A binder for this site on a cupin domain protein must reconcile charge with shape. The target presents strands rich in lysine and arginine, whose charges are costly to bury, beside loops bearing glycine, proline and tyrosine, which offer exposed backbone and small nonpolar surfaces. The binder is a helical miniprotein of 81 residues.

Target sequence: MEKIKKQNNFCDIQNKKNLSKNKIIRFKNNQWNTIKSIPYKDKSGNWALIERFPLIASNAIKFEVRYFEIAQGGCSSLEYHKHAHVVICLKGKGKIRLGNKYKVLKYLDIAYIAPNEIHQLLNPYKEPFGFLCIVDKERDKPVEIKD

Starting binder sequence: MKEKLTKLEAKALILLLVDGDEQSDFLNKNRKAVVKGMRKARKMKGDEIFDIISAAAEAVKKGEISVDDAVDEVLKELGKI

Predicted starting complex, target first:
Amino acid sequence: MEKIKKQNNFCDIQNKKNLSKNKIIRFKNNQWNTIKSIPYKDKSGNWALIERFPLIASNAIKFEVRYFEIAQGGCSSLEYHKHAHVVICLKGKGKIRLGNKYKVLKYLDIAYIAPNEIHQLLNPYKEPFGFLCIVDKERDKPVEIKD
Amino acid sequence: MKEKLTKLEAKALILLLVDGDEQSDFLNKNRKAVVKGMRKARKMKGDEIFDIISAAAEAVKKGEISVDDAVDEVLKELGKI
């Protein structure tokens, strides 16, 4: 029960850190060199072709900055929640479902996902789809839509 | 673990790659096929499957083939690999 309630077990530990010093997270060789990615798991516990990189979280700020990378064929859960997302594509391109519409999100496109909007991110393309995701630090639990 | 795409799943994958608002209605009504199709294609040797689907989607965009004929062509090509 408790393991399924939260998808941020490692990220929760990092989110409680107080970053009292200035910090630069370097991007080298197509990756964040000091950040260990966290594999995203589906409801069956299998790897969902998604890696999460918990970039910035601090008690000093009200939001969290994360990077997700979706391999070809990967899909995030179809969900909604009260908190909003800002999504910025930084690698490849992907499909984003916003409400009832599927749209391409390509390099440097920015998607605002409004409160309570049904959304999903998918990669039907060959190259990895990578994006920043900025959300409230204190946020409600997502409601997953099964099917 | 011999996964096979259904016609509905193949159509969903093709339409994910074709631009236009009309695709969103089909994809919304068939979101299970979107997710299952993506997962199956990944398991079946994703690179080859997605290349076949992408080529079919491109032919549809160009008006060279209908969506339903593209579905049949994709499934035919998948039977060869």

All structures and binding effects here are computed rather than measured, and the predictions may be mistaken. Each mutant is built on and compared with the template, the best design up to that point.

## Mutant 1: D19N

Next to the template, the D19N mutant is predicted to bind the target worse. Binder Asp19, in the loop after helix 1, only grazes target Val104. Asparagine rests against that valine and hydrogen-bonds to target Lys95, while binder Met38 loses target Cys75. The new bond may not repay the removal of a negative charge beside a lysine-rich surface.

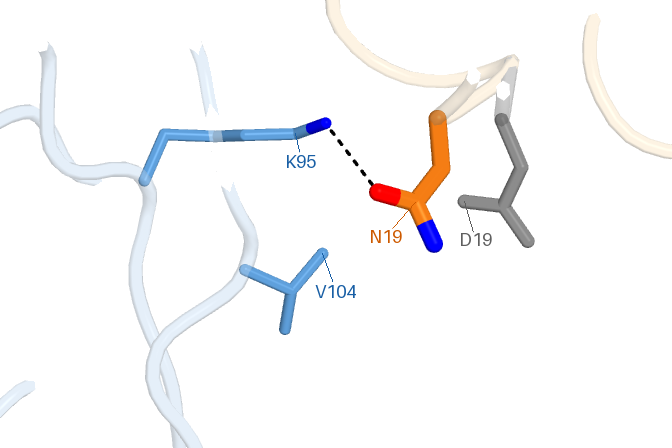
D19N near target Lys95 and Val104, with the old side chain in gray, the new one in orange and target residues in blue. In every panel, a dashed line is a polar contact in that particular model; the description keeps to bonds found in a majority of the models.

## Mutant 2: L16H

Under L16H, predicted binding is far worse. Binder Leu16, in helix 1, lies against target Lys95, Tyr102 and Pro124, and its backbone hydrogen-bonds to Lys95. With histidine, no reliable bound arrangement emerges. A polar ring probably cannot replace leucine against these largely nonpolar surfaces.

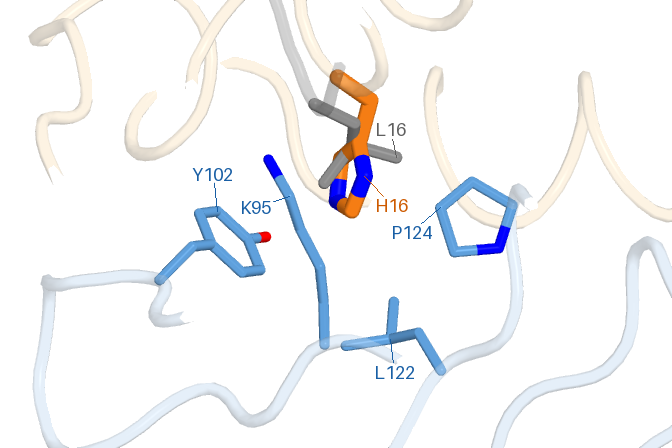
L16H with target Lys95, Tyr102, Leu122 and Pro124.

## Mutant 3: K61E

If the binder takes on K61E, its predicted engagement with the target is enhanced. Neither residue at this helix 3 position keeps contact with the target. Elsewhere, the backbone of binder Val18 bonds to target Lys95, and binder Asn28 gains hydrogen bonds to target Asn100 and Tyr102, while some packing is lost. A more negative binder may suit this basic site, but no direct contact explains the gain. K61E enters the template.

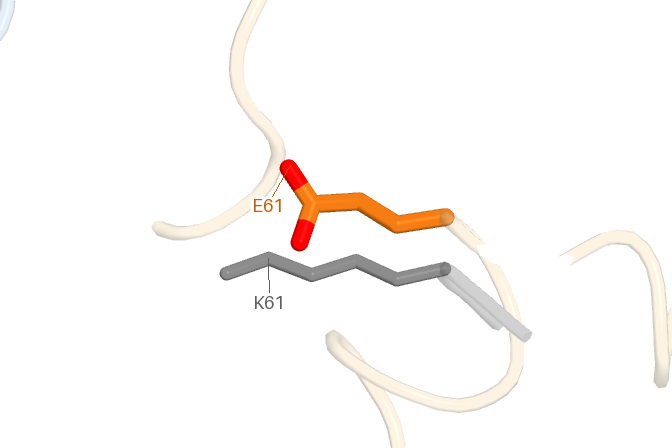
K61E, with no target residue close enough to be drawn.

## Mutant 4: F50R

The modeled complex suggests that F50R loosens binding. Binder Phe50, in helix 3, covers target Gln72 and Pro124. Arginine hydrogen-bonds to Gln72 but trades the proline for target Lys126, and binder Leu16 slips off target Lys95 and Tyr102. Replacing an aromatic face with a positive charge beside a lysine plausibly outweighs the added bond.

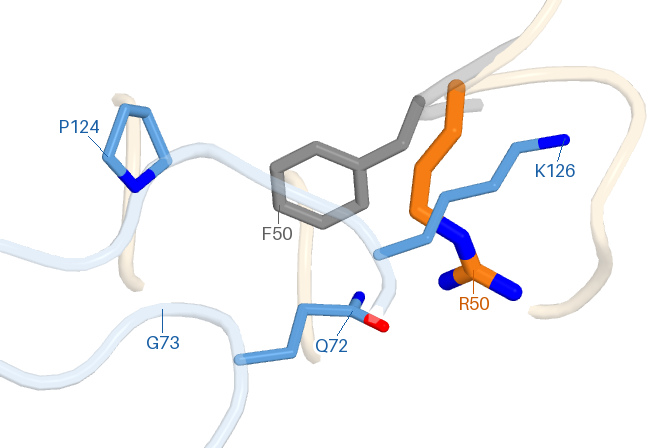
F50R with target Gln72, Gly73, Pro124 and Lys126.

## Mutant 5: M38Y

Next to the template, the M38Y mutant is predicted to bind far worse. Binder Met38, in helix 2, fits against target Gly73, Cys75, Leu122 and Pro124. Tyrosine keeps these partners and adds hydrogen bonds to the target backbone at Gly74 and Asn123, yet binder Asn28 loses its bonds to target Asn100 and Tyr102. The rigid ring may be accommodated only by shifting the helix at the expense of other contacts.

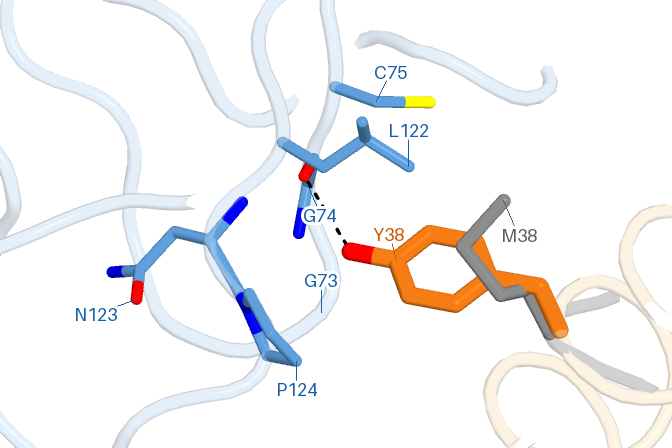
M38Y, with the old binder laid onto the new pose, beside target Gly73, Gly74, Cys75, Leu122, Asn123 and Pro124.

## Mutant 6: L17F

Under L17F, computed binding is worse. Leucine and phenylalanine at this helix 1 position both meet target Pro124 and Tyr125. Binder Asp19 and Asp21 gain salt bridges, but target Lys95 loses its packing with binder Leu16 and its bond to the binder's Val18 backbone. The larger ring finds no new partner and may displace the adjoining segment.

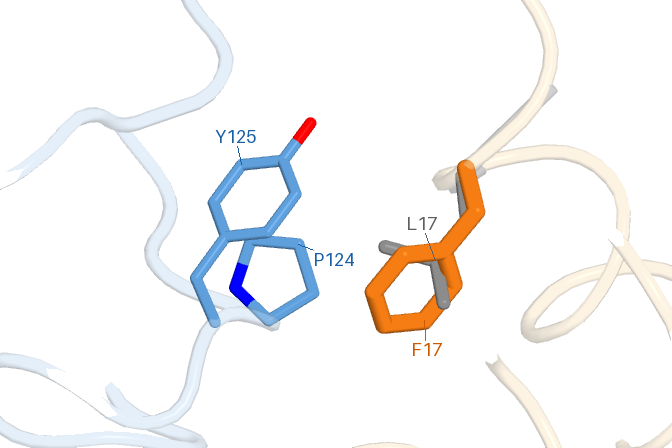
L17F with target Pro124 and Tyr125.

## Mutant 7: R39E

If the binder takes on R39E, its engagement will likely be severely impaired. Binder Arg39, in helix 2, merely brushes target Gly73, and glutamate has no lasting contact. Binder Leu16 also loses its packing against target Lys95. These changes hardly explain so large an effect, although repulsion from target Asp147, which lies along this helix, is possible. Added negative charge evidently does not help everywhere.

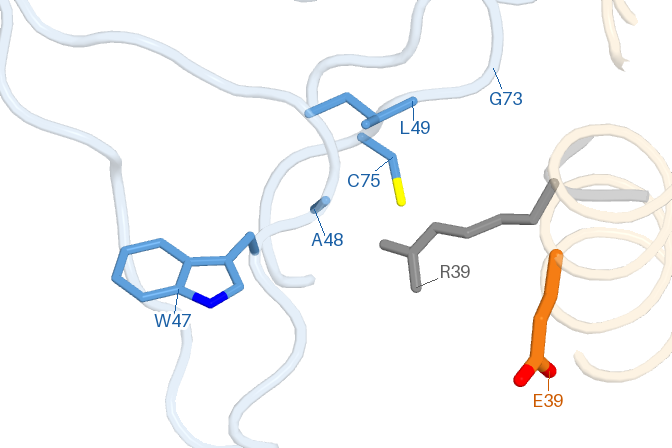
R39E with target Trp47, Ala48, Leu49, Gly73 and Cys75.

## Mutant 8: L17T

The modeled complex suggests that L17T tightens binding. Threonine gives up leucine's contact with target Pro124 but stays against target Tyr125, to which its backbone now hydrogen-bonds. Binder Asp19 also reaches target Val104 and forms a salt bridge with target Lys106, while binder Asn28 leaves target Tyr102. Given the phenylalanine result, a smaller side chain may let the end of helix 1 settle more favorably. L17T joins K61E in the template.

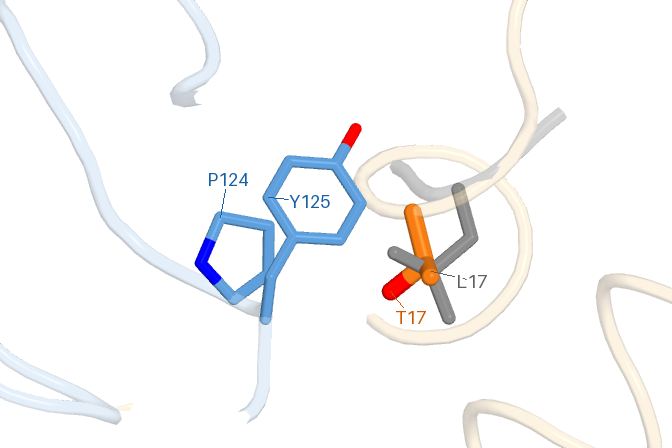
L17T with target Pro124 and Tyr125.

## Mutant 9: G20S+R42S+D47Y

Next to the template, G20S+R42S+D47Y is expected to bind worse. In the binder loop, Ser20 stays as marginal to the interface as glycine. In helix 2, Arg42 spans target Ala48, Leu49 and Gly73 and bonds to the Gly73 backbone, whereas serine only rests on Gly73. In helix 3, Tyr47 forfeits the aspartate's salt bridge with target Lys126. Either loss could matter, but the swaps are not separated.

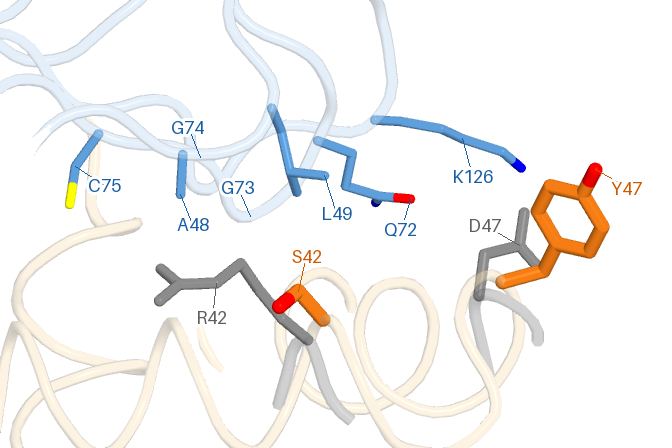
R42S+D47Y with target Ala48, Leu49, Gln72, Gly73, Gly74, Cys75 and Lys126.

## Mutant 10: D21A+L27F+F50M

Under D21A+L27F+F50M, predicted binding is far worse. Alanine removes the salt bridge between binder loop residue Asp21 and target Lys103. Phe27, in binder helix 2, meets target Tyr102 as leucine does, and binder Met50 keeps target Gln72 but loses Gly73. The bridge from binder Asp19 to target Lys106 also disappears. Weaker charge pairing and reduced packing may both contribute, and no single swap can be blamed.

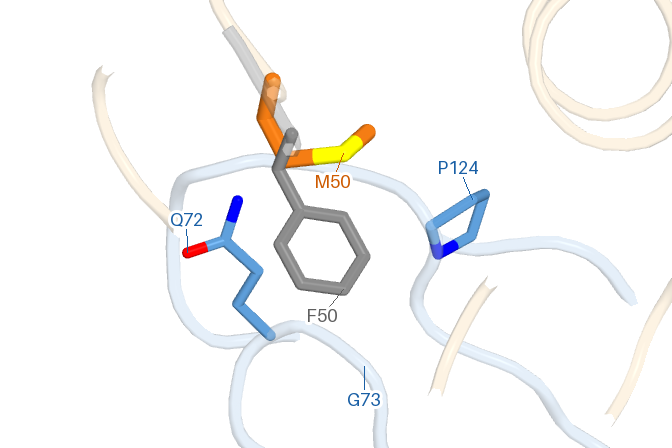
F50M with target Gln72, Gly73 and Pro124.

## Mutant 11: V35L

If the binder takes on V35L, its engagement will likely be about preserved. Binder Val35, in helix 2, sits against target Asp147, while leucine makes only glancing contact with target Trp47, Cys75, Gln120 and Asp147. The position appears to have room for either aliphatic residue. The template keeps valine.

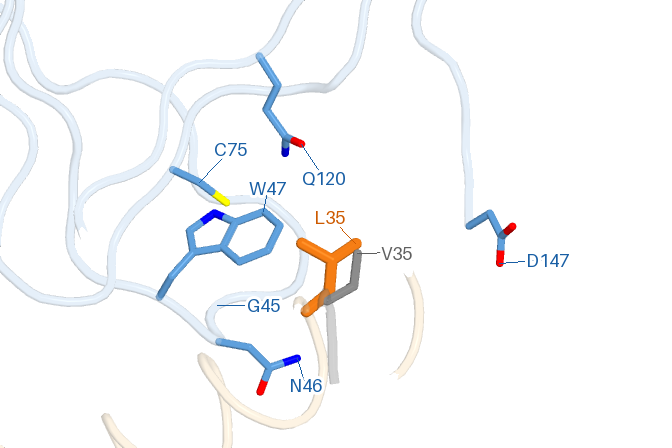
V35L with target Gly45, Asn46, Trp47, Cys75, Gln120 and Asp147.

## Mutant 12: R31K

The modeled complex suggests that R31K loosens binding. Binder Arg31, in helix 2, contacts target Leu78 and Asp147 but lies near the like charge of target Arg97. Lysine loses the former contacts and settles against Arg97. It thus appears to retain the repulsion without the compensating packing.

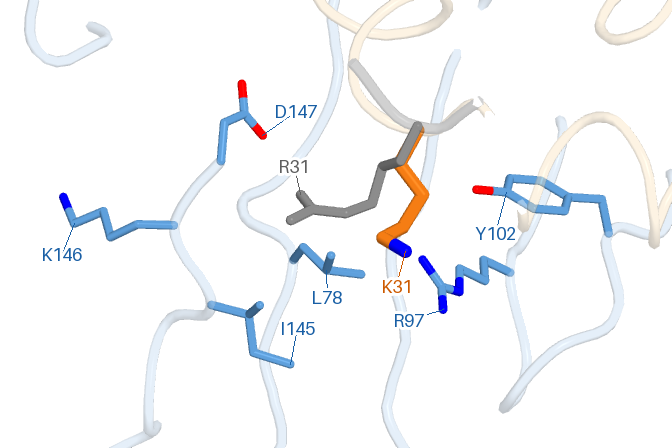
R31K with target Leu78, Arg97, Tyr102, Ile145, Lys146 and Asp147.

## Mutant 13: T17K+V18I+R31Q

Next to the template, T17K+V18I+R31Q is predicted to bind worse. Binder Lys17 touches target Pro124 and Tyr125, exchanging the hydrogen bond with Tyr125 for one to the Pro124 backbone. Binder Ile18 preserves the main-chain bond to target Lys95. Binder Gln31 removes the like-charge pairing but only skims target Leu78, and binder Asp19 loses target Lys106. Neutralizing position 31 is not enough in this combination, though its own effect is unresolved.

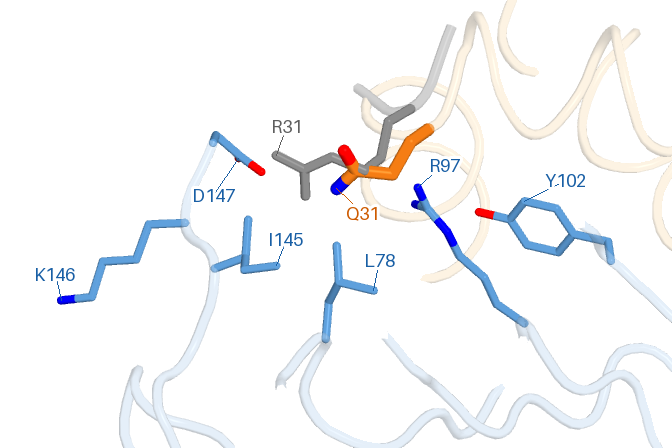
R31Q with target Leu78, Arg97, Tyr102, Ile145, Lys146 and Asp147.

## Mutant 14: S24V

Under S24V, computed binding is far worse. Binder Ser24, early in helix 2, nestles against target Lys101 and hydrogen-bonds to the backbone of target Tyr102. Valine has no hydroxyl and makes only faint contact with that stretch. Its branched side chain probably crowds the strand while leaving a backbone group unsatisfied.

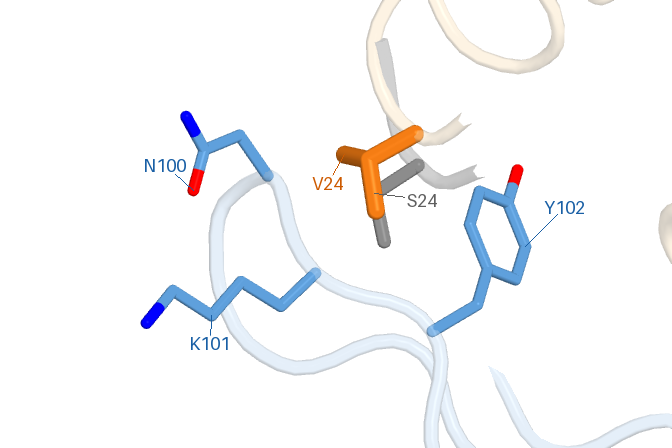
S24V with target Asn100, Lys101 and Tyr102.

## Mutant 15: L16E

If the binder takes on L16E, its engagement will likely be severely impaired. Leucine's seat among target Lys95, Tyr102 and Pro124 gives way to a complex that cannot be modeled with confidence. Even with a lysine nearby, glutamate fares as poorly as histidine, suggesting that this position needs nonpolar packing.

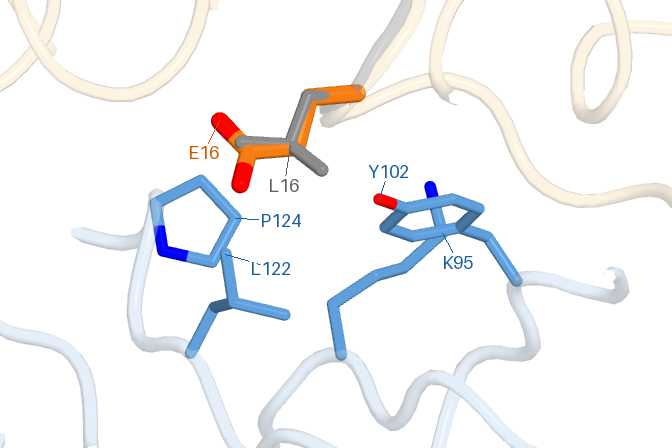
L16E with target Lys95, Tyr102, Leu122 and Pro124.

## Mutant 16: G20S+R31Y+V35L

The modeled complex suggests that G20S+R31Y+V35L tightens binding. Binder Tyr31 keeps contact with target Leu78 and, though it loses Asp147, places no positive charge beside target Arg97. Binder Leu35 rests on Asp147 as valine does, and Ser20 remains peripheral. In the binder loop, Asp19 gains a salt bridge with target Lys93, and Asp21 trades its bridge with target Lys103 for a bond to the target's Val104 backbone.

Uncharged packing at position 31 is an attractive explanation, since V35L alone is about neutral, but neither R31Y nor G20S is tested singly. All three swaps enter the template.

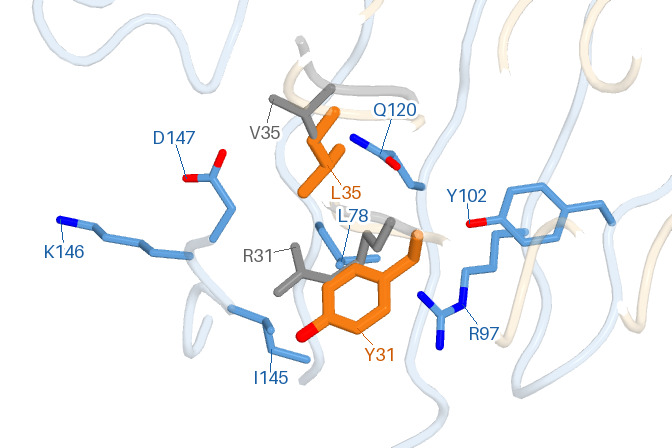
R31Y+V35L with target Leu78, Arg97, Tyr102, Gln120, Ile145, Lys146 and Asp147.

## Mutant 17: D51E

Next to the template, the D51E mutant is predicted to bind about equally well. Binder Asp51, in helix 3, forms a salt bridge with target Lys126, whereas glutamate only approaches that lysine and target Gln72. This particular bridge may contribute little as long as the charge remains. The template keeps aspartate.

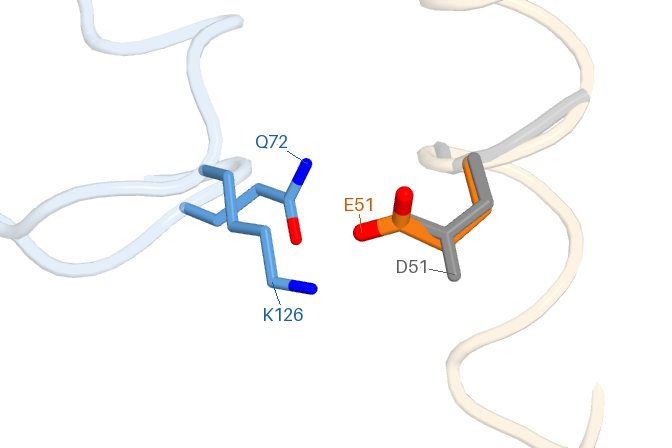
D51E with target Gln72 and Lys126.

## The resulting design

The best design overall is mutant 16, which carries L17T+G20S+R31Y+V35L+K61E. It is predicted to bind far better than the starting binder, with a confidently modeled interface.

Final binder sequence: MKEKLTKLEAKALILLTVDSDEQSDFLNKNYKAVLKGMRKARKMKGDEIFDIISAAAEAVEKGEISVDDAVDEVLKELGKI

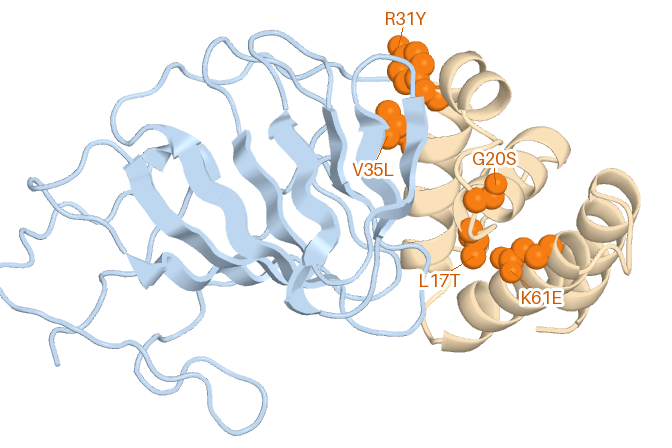
The final complex, with the target in pale blue, the binder in pale orange and side chains that differ from the start as orange spheres.

The predictions favor a binder anchored by nonpolar Leu16 against target Lys95, Tyr102 and Pro124, and by small, hydrogen-bonding Ser24 at the target's Tyr102 backbone. They prefer compact threonine at binder position 17 beside target Tyr125, and flexible Met38 and aromatic Phe50 along the target loop around Gly73. Tyrosine at binder position 31 appears to suit target Leu78, with its individual contribution uncertain, while position 35 accepts valine or leucine.

The favored charge pattern is local. Acidic binder residues at 19 and 51 face target lysines, and Glu61 helps without direct contact. Binder Arg39, which pairs with target Asp147 in the final model, is best kept, as probably is Arg42 at the target's Gly73 backbone. The predictions disfavor polar residues at 16, bulky rings at 17 and 38, valine at 24, lysine at 31, an acid at 39 and arginine at 50. They also caution against buying a new hydrogen bond at the cost of existing packing or charge complementarity.